# Shaping a nanobody against a bacterial DUF47 family protein

The surface our nanobody covers is a helical face of a bacterial DUF47 family protein, where exposed hydrophobic and aromatic side chains lie among acidic ones. Every structure and binding effect we discuss is a computational prediction, with no laboratory measurement behind it.

Target sequence: MSDKPRPGKDKDLRFIKSAIEDADEVYRLFASELINEQSPGVIELISEGMLLIIEQYDELNQMLDDVALTPTRVLDHNRCLRDLLKLMIKERLSPLGRVAAASIIQVLGNQLRSLMVTKEIRGTEELCVT

Starting nanobody: EVQLVESGGGLVQPGGSLRLSCAASGSISDINVMAWYRQAPGKGRELVAGILNGEYTLYADSVKGRFTISRDNAKNTLYLQMNSLRPEDTAVYYCAFRDLDGSLIGSRRYWGQGTLVTVSS

Folding the sequences together gives this model.
């Protein structure tokens, strides 16, 4: 029996490509906010977010080469980013920055839904450390 | 195309210090990430420290307070000062560079050859 092509493989690749586009959008939104931010504490959080999304982007690209790879690290990055943004909204952002952060959280939520192909993915509560 | 050359690895006793260098050459934009990764035997490669646009730094928790990343923007040289070294810091350390021209899509990550750090009595 031929191993090529499998119907589910093309669908998985579309979800991964969609998540990559979402990661790029998240990066661009963080980069735009960094330019305008003046609070040192908030700048550090935005910069952490940018470095985290760059790592997620690289993990997503590895998944294009091997769709059997478990998305656990990517989903952990997504959760850490969302928690970081929720903290930024509550504690440190201007009203305009809060609107931008809410937009980023929505993009990350869409990304998460695109990546939820298997069971039991939401279970990790490991600390998101800087 | 970008070329990365690491140096500064070696054998050191626990509690000792090393300074790694990574010289980057080639066509480099102002918007970039440079980083140090490490890979211990039998382990995956992990981020140690990164610097965004030569200014904004991030460290893995396991190295915070002991390692310092820095960059000489004029020379495009990345440094990692490693203090209070422990046996678990033993790994091949890799320099990485990513040119970011406004977007992640289409960007490329370049790797150096690696430099071995051994922390042993």
């Amino acid at each position: 029996m031929s191993d090529k092509p499998r119907p589910g493989k093309d669908k998985d690749l579309r979800f991964i490509k969609s998540a990559i586009e979402d990661a790029d959008e998240v990066y661009r939104l963080f980069a735009s906010e960094l330019i305008n931010e003046q609070s040192p504490g908030v700048i550090e959080l935005i910069s952490e977010g940018m470095l985290l999304i760059i790592e997620q982007y690289d993990e997503l690209n590895q998944m294009l080469d091997d769709v059997a790879l478990t998305p656990t690290r990517v989903l952990d990055h997504n959760r850490c980013l969302r928690d970081l943004l929720k903290l930024m909204i509550k504690e440190r952002l201007s009203p305009l920055g809060r609107v931008a952060a809410a937009s980023i959280i929505q993009v990350l939520g869409n990304q998460l839904r695109s990546l939820m192909v298997t069971k039991e993915i939401r279970g990790t509560e490991e600390l998101c450390v800087t | 195309e970008v070329q990365l050359v690491e140096s500064g690895g070696g054998l050191v006793q626990p509690g000792g210090s090393l300074r790694l260098s990574c010289a980057a050459s080639g066509s480099i934009s102002d918007i970039n990430v440079m980083a140090w990764y490490r890979q211990a035997p039998g382990k995956g490669r992990e981020l140690v420290a990164g610097i965004l646009n030569g200014e904004y730094t991030l460290y893995a928790d396991s190295v915070k307070g002991r390692f310092t990343i820095s960059r000489d923007n004029a020379k495009n040289t990345l440094y990692l000062q490693m203090n209070s070294l422990r046996p678990e810091d033993t790994a091949v350390y890799y320099c990485a560079f990513r040119d970011l021209d406004g977007s992640l899509i289409g960007s490329r990550r370049y790797w150096g050859q690696g430099t071995l750090v051994t922390v042993s009595s």

Numbering runs sequentially along each chain, without an antibody scheme. Substitutions are always in the nanobody, and each mutant is compared with the parent sequence, the best design up to that point.

At the outset, the nanobody's CDR3 lies across target Asp24, Tyr27, Ile54, Tyr57 and Asp58. CDR2 covers the target from Ile43 to Leu51, CDR1 also reaches Leu51, and the framework meets target Glu55.

## 1. R98L/S103H

This CDR3 mutant ranks far lower. In the parent, Arg98 forms a salt bridge with target Asp58 and Ser103 hydrogen-bonds to target Asp24. Leucine has no charge and histidine is much bulkier than serine, but the mutant has no reliable docked model, and we cannot separate their effects.

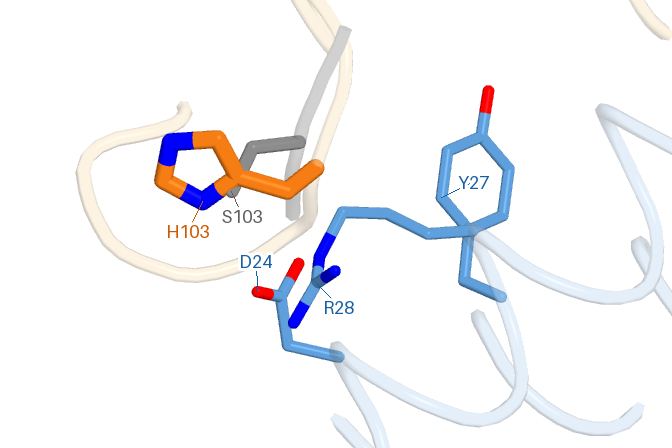
S103H, with the mutant overlaid on the earlier pose near target Asp24, Tyr27 and Arg28; in close-ups the old side chain is gray, the new one orange and the target's residues blue. Only one of the repeated predictions is pictured each time, with dashes for its possible hydrogen bonds; the text follows the consensus of the predictions, so the two can differ.

## 2. L58R/S107T

With L58R/S107T, predicted affinity is higher. In CDR2, Leu58 lies against target Glu48, Leu51 and Thr130. Arginine keeps the Leu51 contact, reaches target Leu52, and forms salt bridges with target Glu48 and Glu55, although framework Tyr37 loses its hydrogen bond to Glu55.

Position 107 in CDR3 has no lasting contact either way, so charge pairing is the likelier, though unproven, explanation. This mutant becomes the parent sequence.

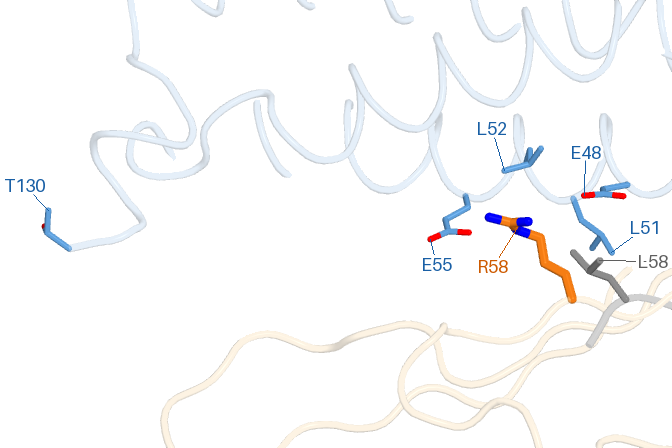
L58R among target Glu48, Leu51, Leu52, Glu55 and Thr130.

## 3. L104Y

L104Y brings a predicted loss. Leu104 in CDR3 nestles against target Tyr27, Ile54 and Tyr57, with backbone hydrogen bonds to Asp24 and Tyr57. Tyrosine only grazes the target, while the nanobody's Ile105 moves onto Tyr27 and Ile54. The ring seems too large for the leucine's place, which we keep as it is.

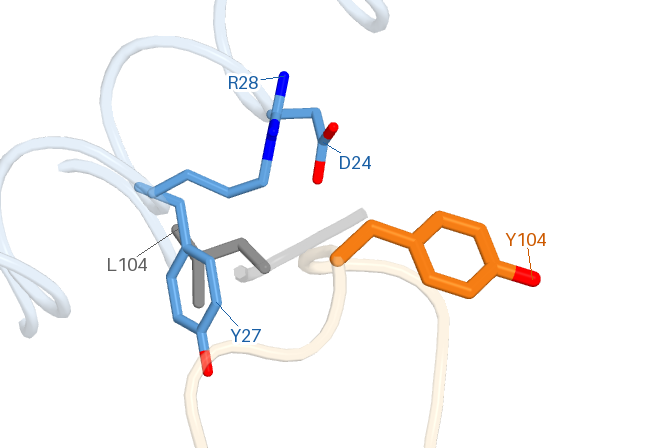
L104Y near target Asp24, Tyr27 and Arg28, with the old binder overlaid on the new pose.

## 4. I31F/I105R/R108K

This combination is computed to be favorable. In CDR1, Phe31 reaches target Met50, where isoleucine had no steady partner. In CDR3, Arg105 puts a positive charge beside target Asp24, giving up isoleucine's backbone hydrogen bond there and its packing with target Tyr57. Position 108 remains without a stable contact.

Elsewhere in the nanobody, Tyr37 regains its bond to target Glu55, Arg58 loses its bridge to that residue, and Leu104 loses its backbone bond to target Tyr57. The aromatic packing and the added charge could each help, and we carry all three substitutions forward.

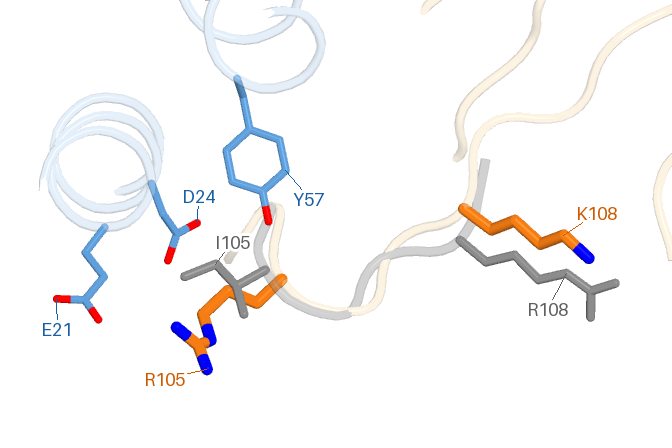
I105R and R108K, shown with target Glu21, Asp24 and Tyr57.

## 5. L52R

Predicted affinity is much lower for L52R. The nanobody's Leu52, in CDR2, rests on target Ser47, Met50 and Leu51. Arginine retains these partners and even hydrogen-bonds to Ser47, but CDR3 Leu100 loses target Ile54. Placing a charge on this largely nonpolar patch probably costs more than the bond returns.

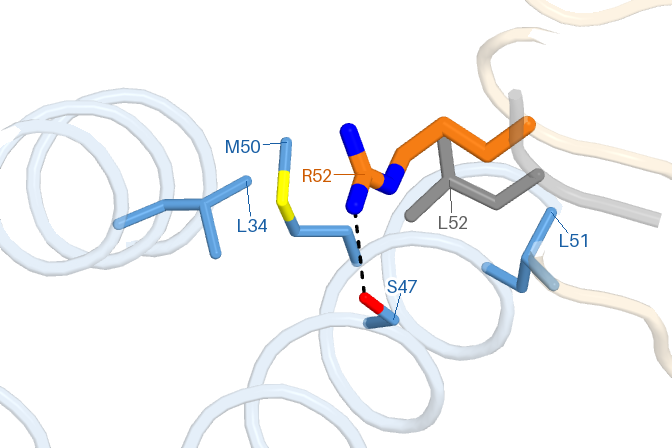
L52R beside target Leu34, Ser47, Met50 and Leu51.

## 6. I51P/L104F

Here the predicted loss is large. The nanobody's Ile51 hardly meets the target, but proline could distort the start of CDR2. Phenylalanine puts another ring where Leu104 fits against target Tyr27, Ile54 and Tyr57. Either could be responsible, and no dependable pose emerges to tell us.

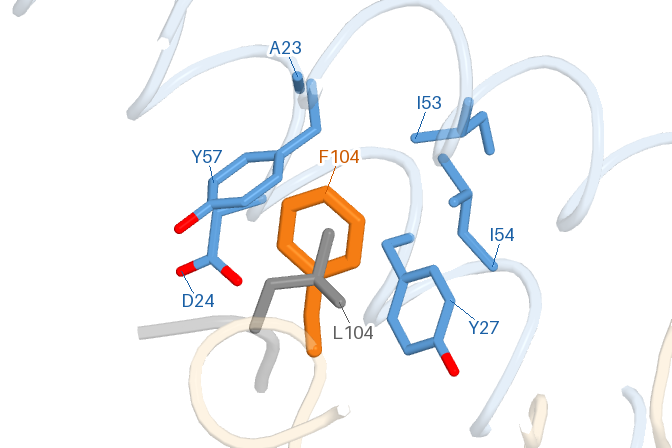
L104F with target Ala23, Asp24, Tyr27, Ile53, Ile54 and Tyr57.

## 7. N53V/R105W

The pair N53V/R105W is computed to be strongly unfavorable. Asn53 in CDR2 only brushes target Leu34, while Arg105 lies against target Asp24. Tryptophan would bring bulk without charge to that acidic spot, but the mutant's placement is too uncertain to assign a cause.

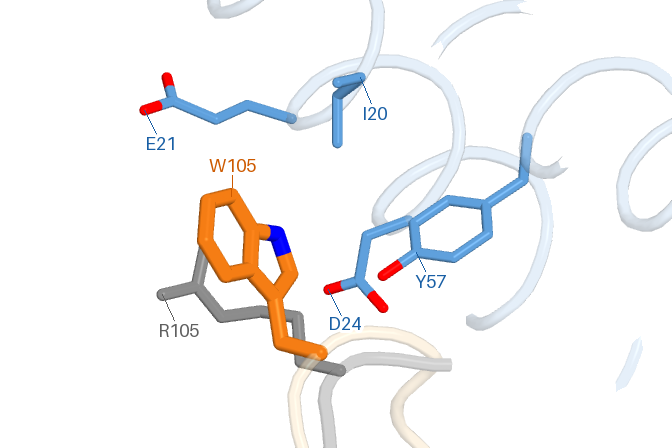
R105W near target Ile20, Glu21, Asp24 and Tyr57.

## 8. L52I

Even the conservative L52I ranks lower. Isoleucine still touches target Ser47, Met50 and Leu51, but its neighbors shift: Phe31 leaves Met50, Val33 moves from target Leu51 to Ile54, and Tyr37 trades target Glu55 for Asp58. Branching close to the backbone appears to change how the nanobody sits.

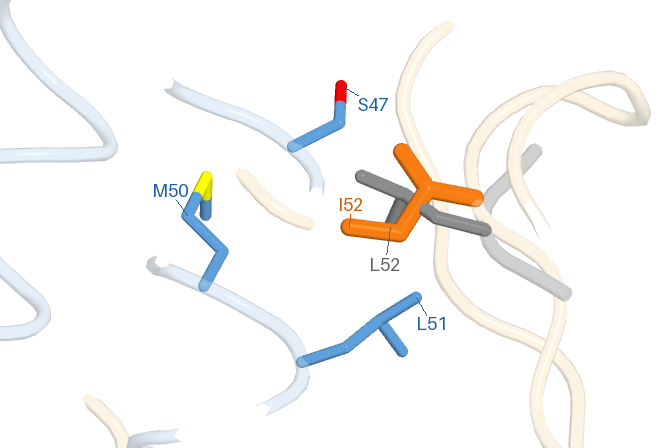
L52I against target Ser47, Met50 and Leu51.

## 9. L52W/T57V

These CDR2 substitutions give a large predicted loss. Tryptophan keeps target Ser47 and Met50 but exchanges Leu51 for Leu34, and valine drops Thr57's faint contact with Leu51. The nanobody's Phe31 comes off Met50, and Ser103 loses its bond to target Asp24. Crowding by tryptophan is plausible, although valine may contribute.

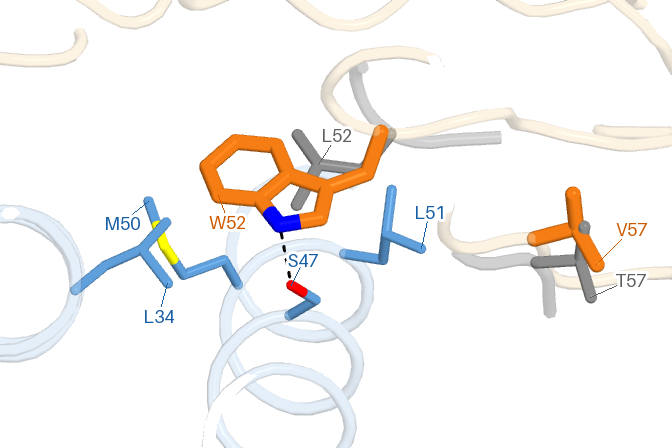
L52W and T57V with target Leu34, Ser47, Met50 and Leu51.

## 10. Y56H/R98N/L104I

Predicted affinity is lower for this mutant. In CDR2, histidine gives up Tyr56's packing on target Ile43 but hydrogen-bonds to target Glu48. Asn98 loses the salt bridge to target Asp58, whereas Ile104 preserves leucine's contacts. The nanobody's Phe31 and Leu100 also slip off target Met50 and Ile54, respectively. The new hydrogen bonding apparently cannot offset the lost packing and charge pairing.

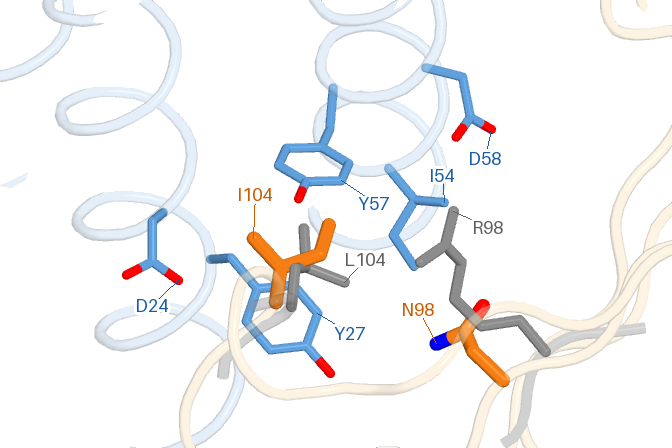
L104I and R98N with target Asp24, Tyr27, Ile54, Tyr57 and Asp58.

## 11. L100F

On its own, L100F ranks far lower. Leu100 in CDR3 spans target Tyr27 and Ile54, and phenylalanine leaves both for Met50. Neighboring Asp101 loses its backbone hydrogen bond to Tyr27. Both side chains are hydrophobic, so the difference is probably one of shape.

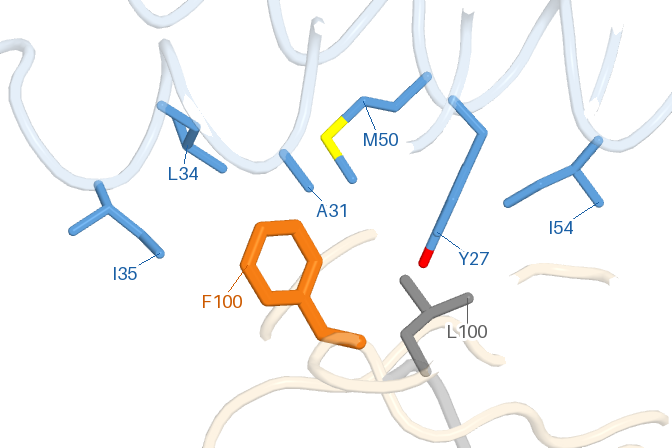
L100F among target Tyr27, Ala31, Leu34, Ile35, Met50 and Ile54.

## 12. R109Y

R109Y leaves predicted affinity about the same. Arg109 in CDR3 forms a salt bridge with target Asp58, whereas tyrosine only skims Asp58 and Ile54. Meanwhile the nanobody's Arg58 replaces Tyr37 as the polar partner of target Glu55. The lost bridge seems dispensable, perhaps because Arg98 also pairs with Asp58. The parent sequence stays.

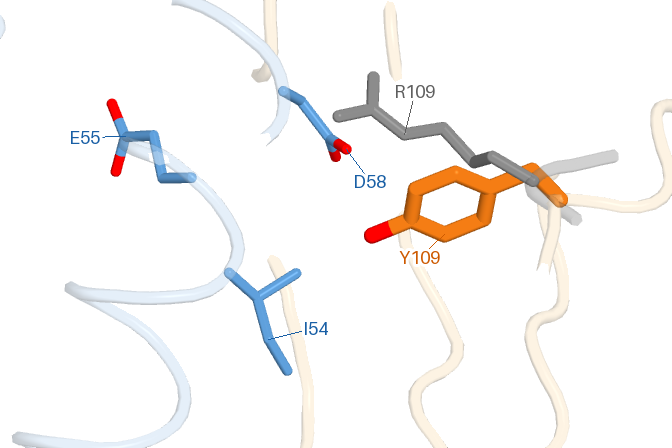
R109Y near target Ile54, Glu55 and Asp58.

## 13. Y56L/S103A/R109K

This trio is computed to be unfavorable. Leu56 leaves tyrosine's partners, target Ile43 and Glu44, for Glu48 and Leu51. Ala103 still touches target Arg28 but cannot make serine's hydrogen bond to Asp24, and the nanobody's Leu52 loses target Met50. Since Lys109 keeps the bridge to target Asp58, the other two substitutions are the likelier causes.

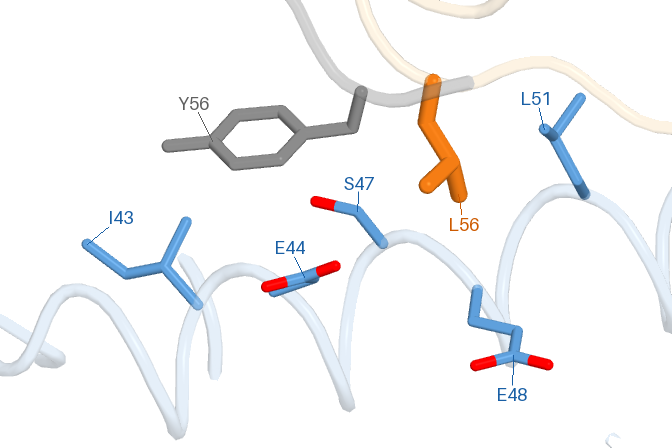
Y56L with target Ile43, Glu44, Ser47, Glu48 and Leu51.

## 14. L52V

With L52V, predicted affinity is much lower. The shorter valine touches target Ser47 and Leu51 but no longer Met50. The nanobody's Phe31 also loses Met50, and Leu100 slides onto it from target Ile54. Leucine's length and shape together seem to hold these neighbors in place.

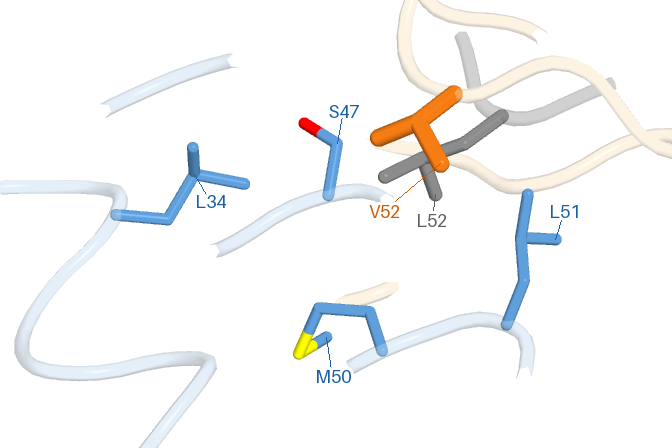
L52V beside target Leu34, Ser47, Met50 and Leu51.

## 15. G50L/I51V/L100Y

We see a large predicted loss for this mutant. In CDR2, Leu50 packs against target Leu51, which glycine scarcely reached, and Val51 loses isoleucine's marginal contact. Tyr100 keeps target Tyr27 but not Ile54, while Asp101 loses its bond to Tyr27 and Phe31 leaves target Met50. This echoes L100F, though the CDR2 changes may share the cost.

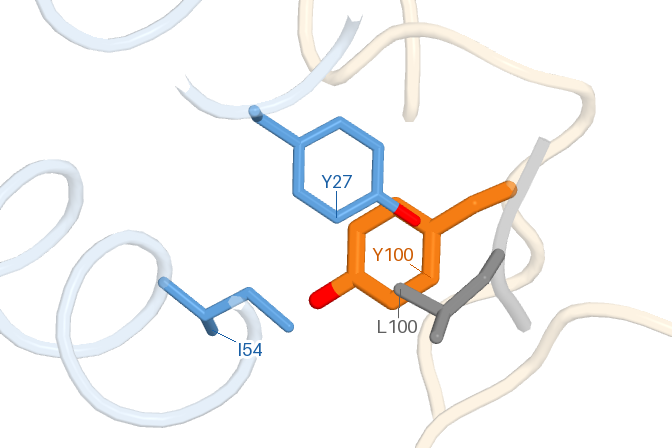
L100Y with target Tyr27 and Ile54.

## 16. L100F/D101E/S103V

This CDR3 mutant ranks far lower. In the parent, Leu100 and Asp101 engage target Tyr27, and Ser103 offers target Asp24 a hydroxyl that valine lacks. We have no trustworthy pose to inspect. L100F alone already gives a large predicted loss, so the other substitutions remain hard to judge.

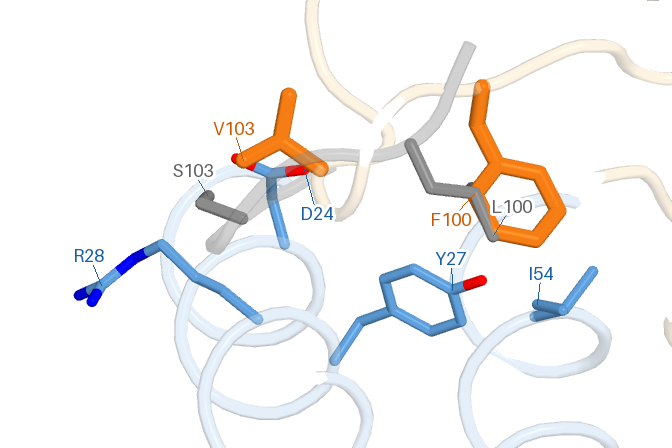
S103V and L100F with target Asp24, Tyr27, Arg28 and Ile54.

## 17. G102R

G102R yields a predicted gain and is carried forward. Like glycine, this CDR3 arginine makes only glancing contact with target Tyr27 and Arg28, so the contacts do not explain the result. Loop conformation or longer-range attraction to the acidic surface might contribute.

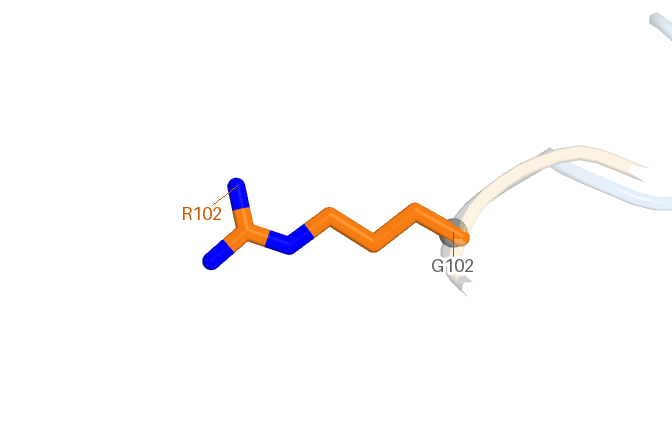
G102R, with no target residue close enough to be drawn.

## What the predictions favor on this target

The best design carries I31F/L58R/G102R/I105R/S107T/R108K. It ranks far higher than the start, and its interface is modelled with confidence.

Final nanobody: EVQLVESGGGLVQPGGSLRLSCAASGSISDFNVMAWYRQAPGKGRELVAGILNGEYTRYADSVKGRFTISRDNAKNTLYLQMNSLRPEDTAVYYCAFRDLDRSLRGTKRYWGQGTLVTVSS

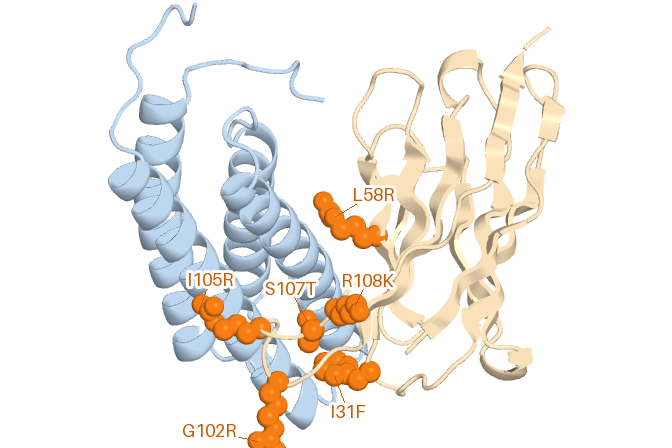
The whole final complex, with the target pale blue, the binder pale orange and side chains that differ from the start as orange spheres.

The predictions favor closely fitted aliphatic side chains at the center. The nanobody's Leu52 covers target Ser47, Met50 and Leu51, Leu100 spans target Tyr27 and Ile54, and Leu104 joins that pair to target Tyr57. Around them, Phe31 meets target Met50, Val33 meets Leu51, and Tyr56 covers Ile43, Glu44 and Ser47.

For the target's acidic residues, the favored design supplies positive charges and hydroxyls. Its Arg58 pairs with Glu48, Arg98 and the more replaceable Arg109 with Asp58, and Arg105 with Asp24, while Ser103 and Tyr37 hydrogen-bond to Asp24 and Glu55, respectively. Most of these assignments rest on modelled contacts and combined substitutions. Arg102 is favored on its own, without a clear partner.

What the predictions argue against most clearly is an aromatic ring at nanobody position 100 or 104, and a charged, shorter or differently branched side chain at 52. On this surface, they favor preserving the fit of those leucines and placing positive charge around them.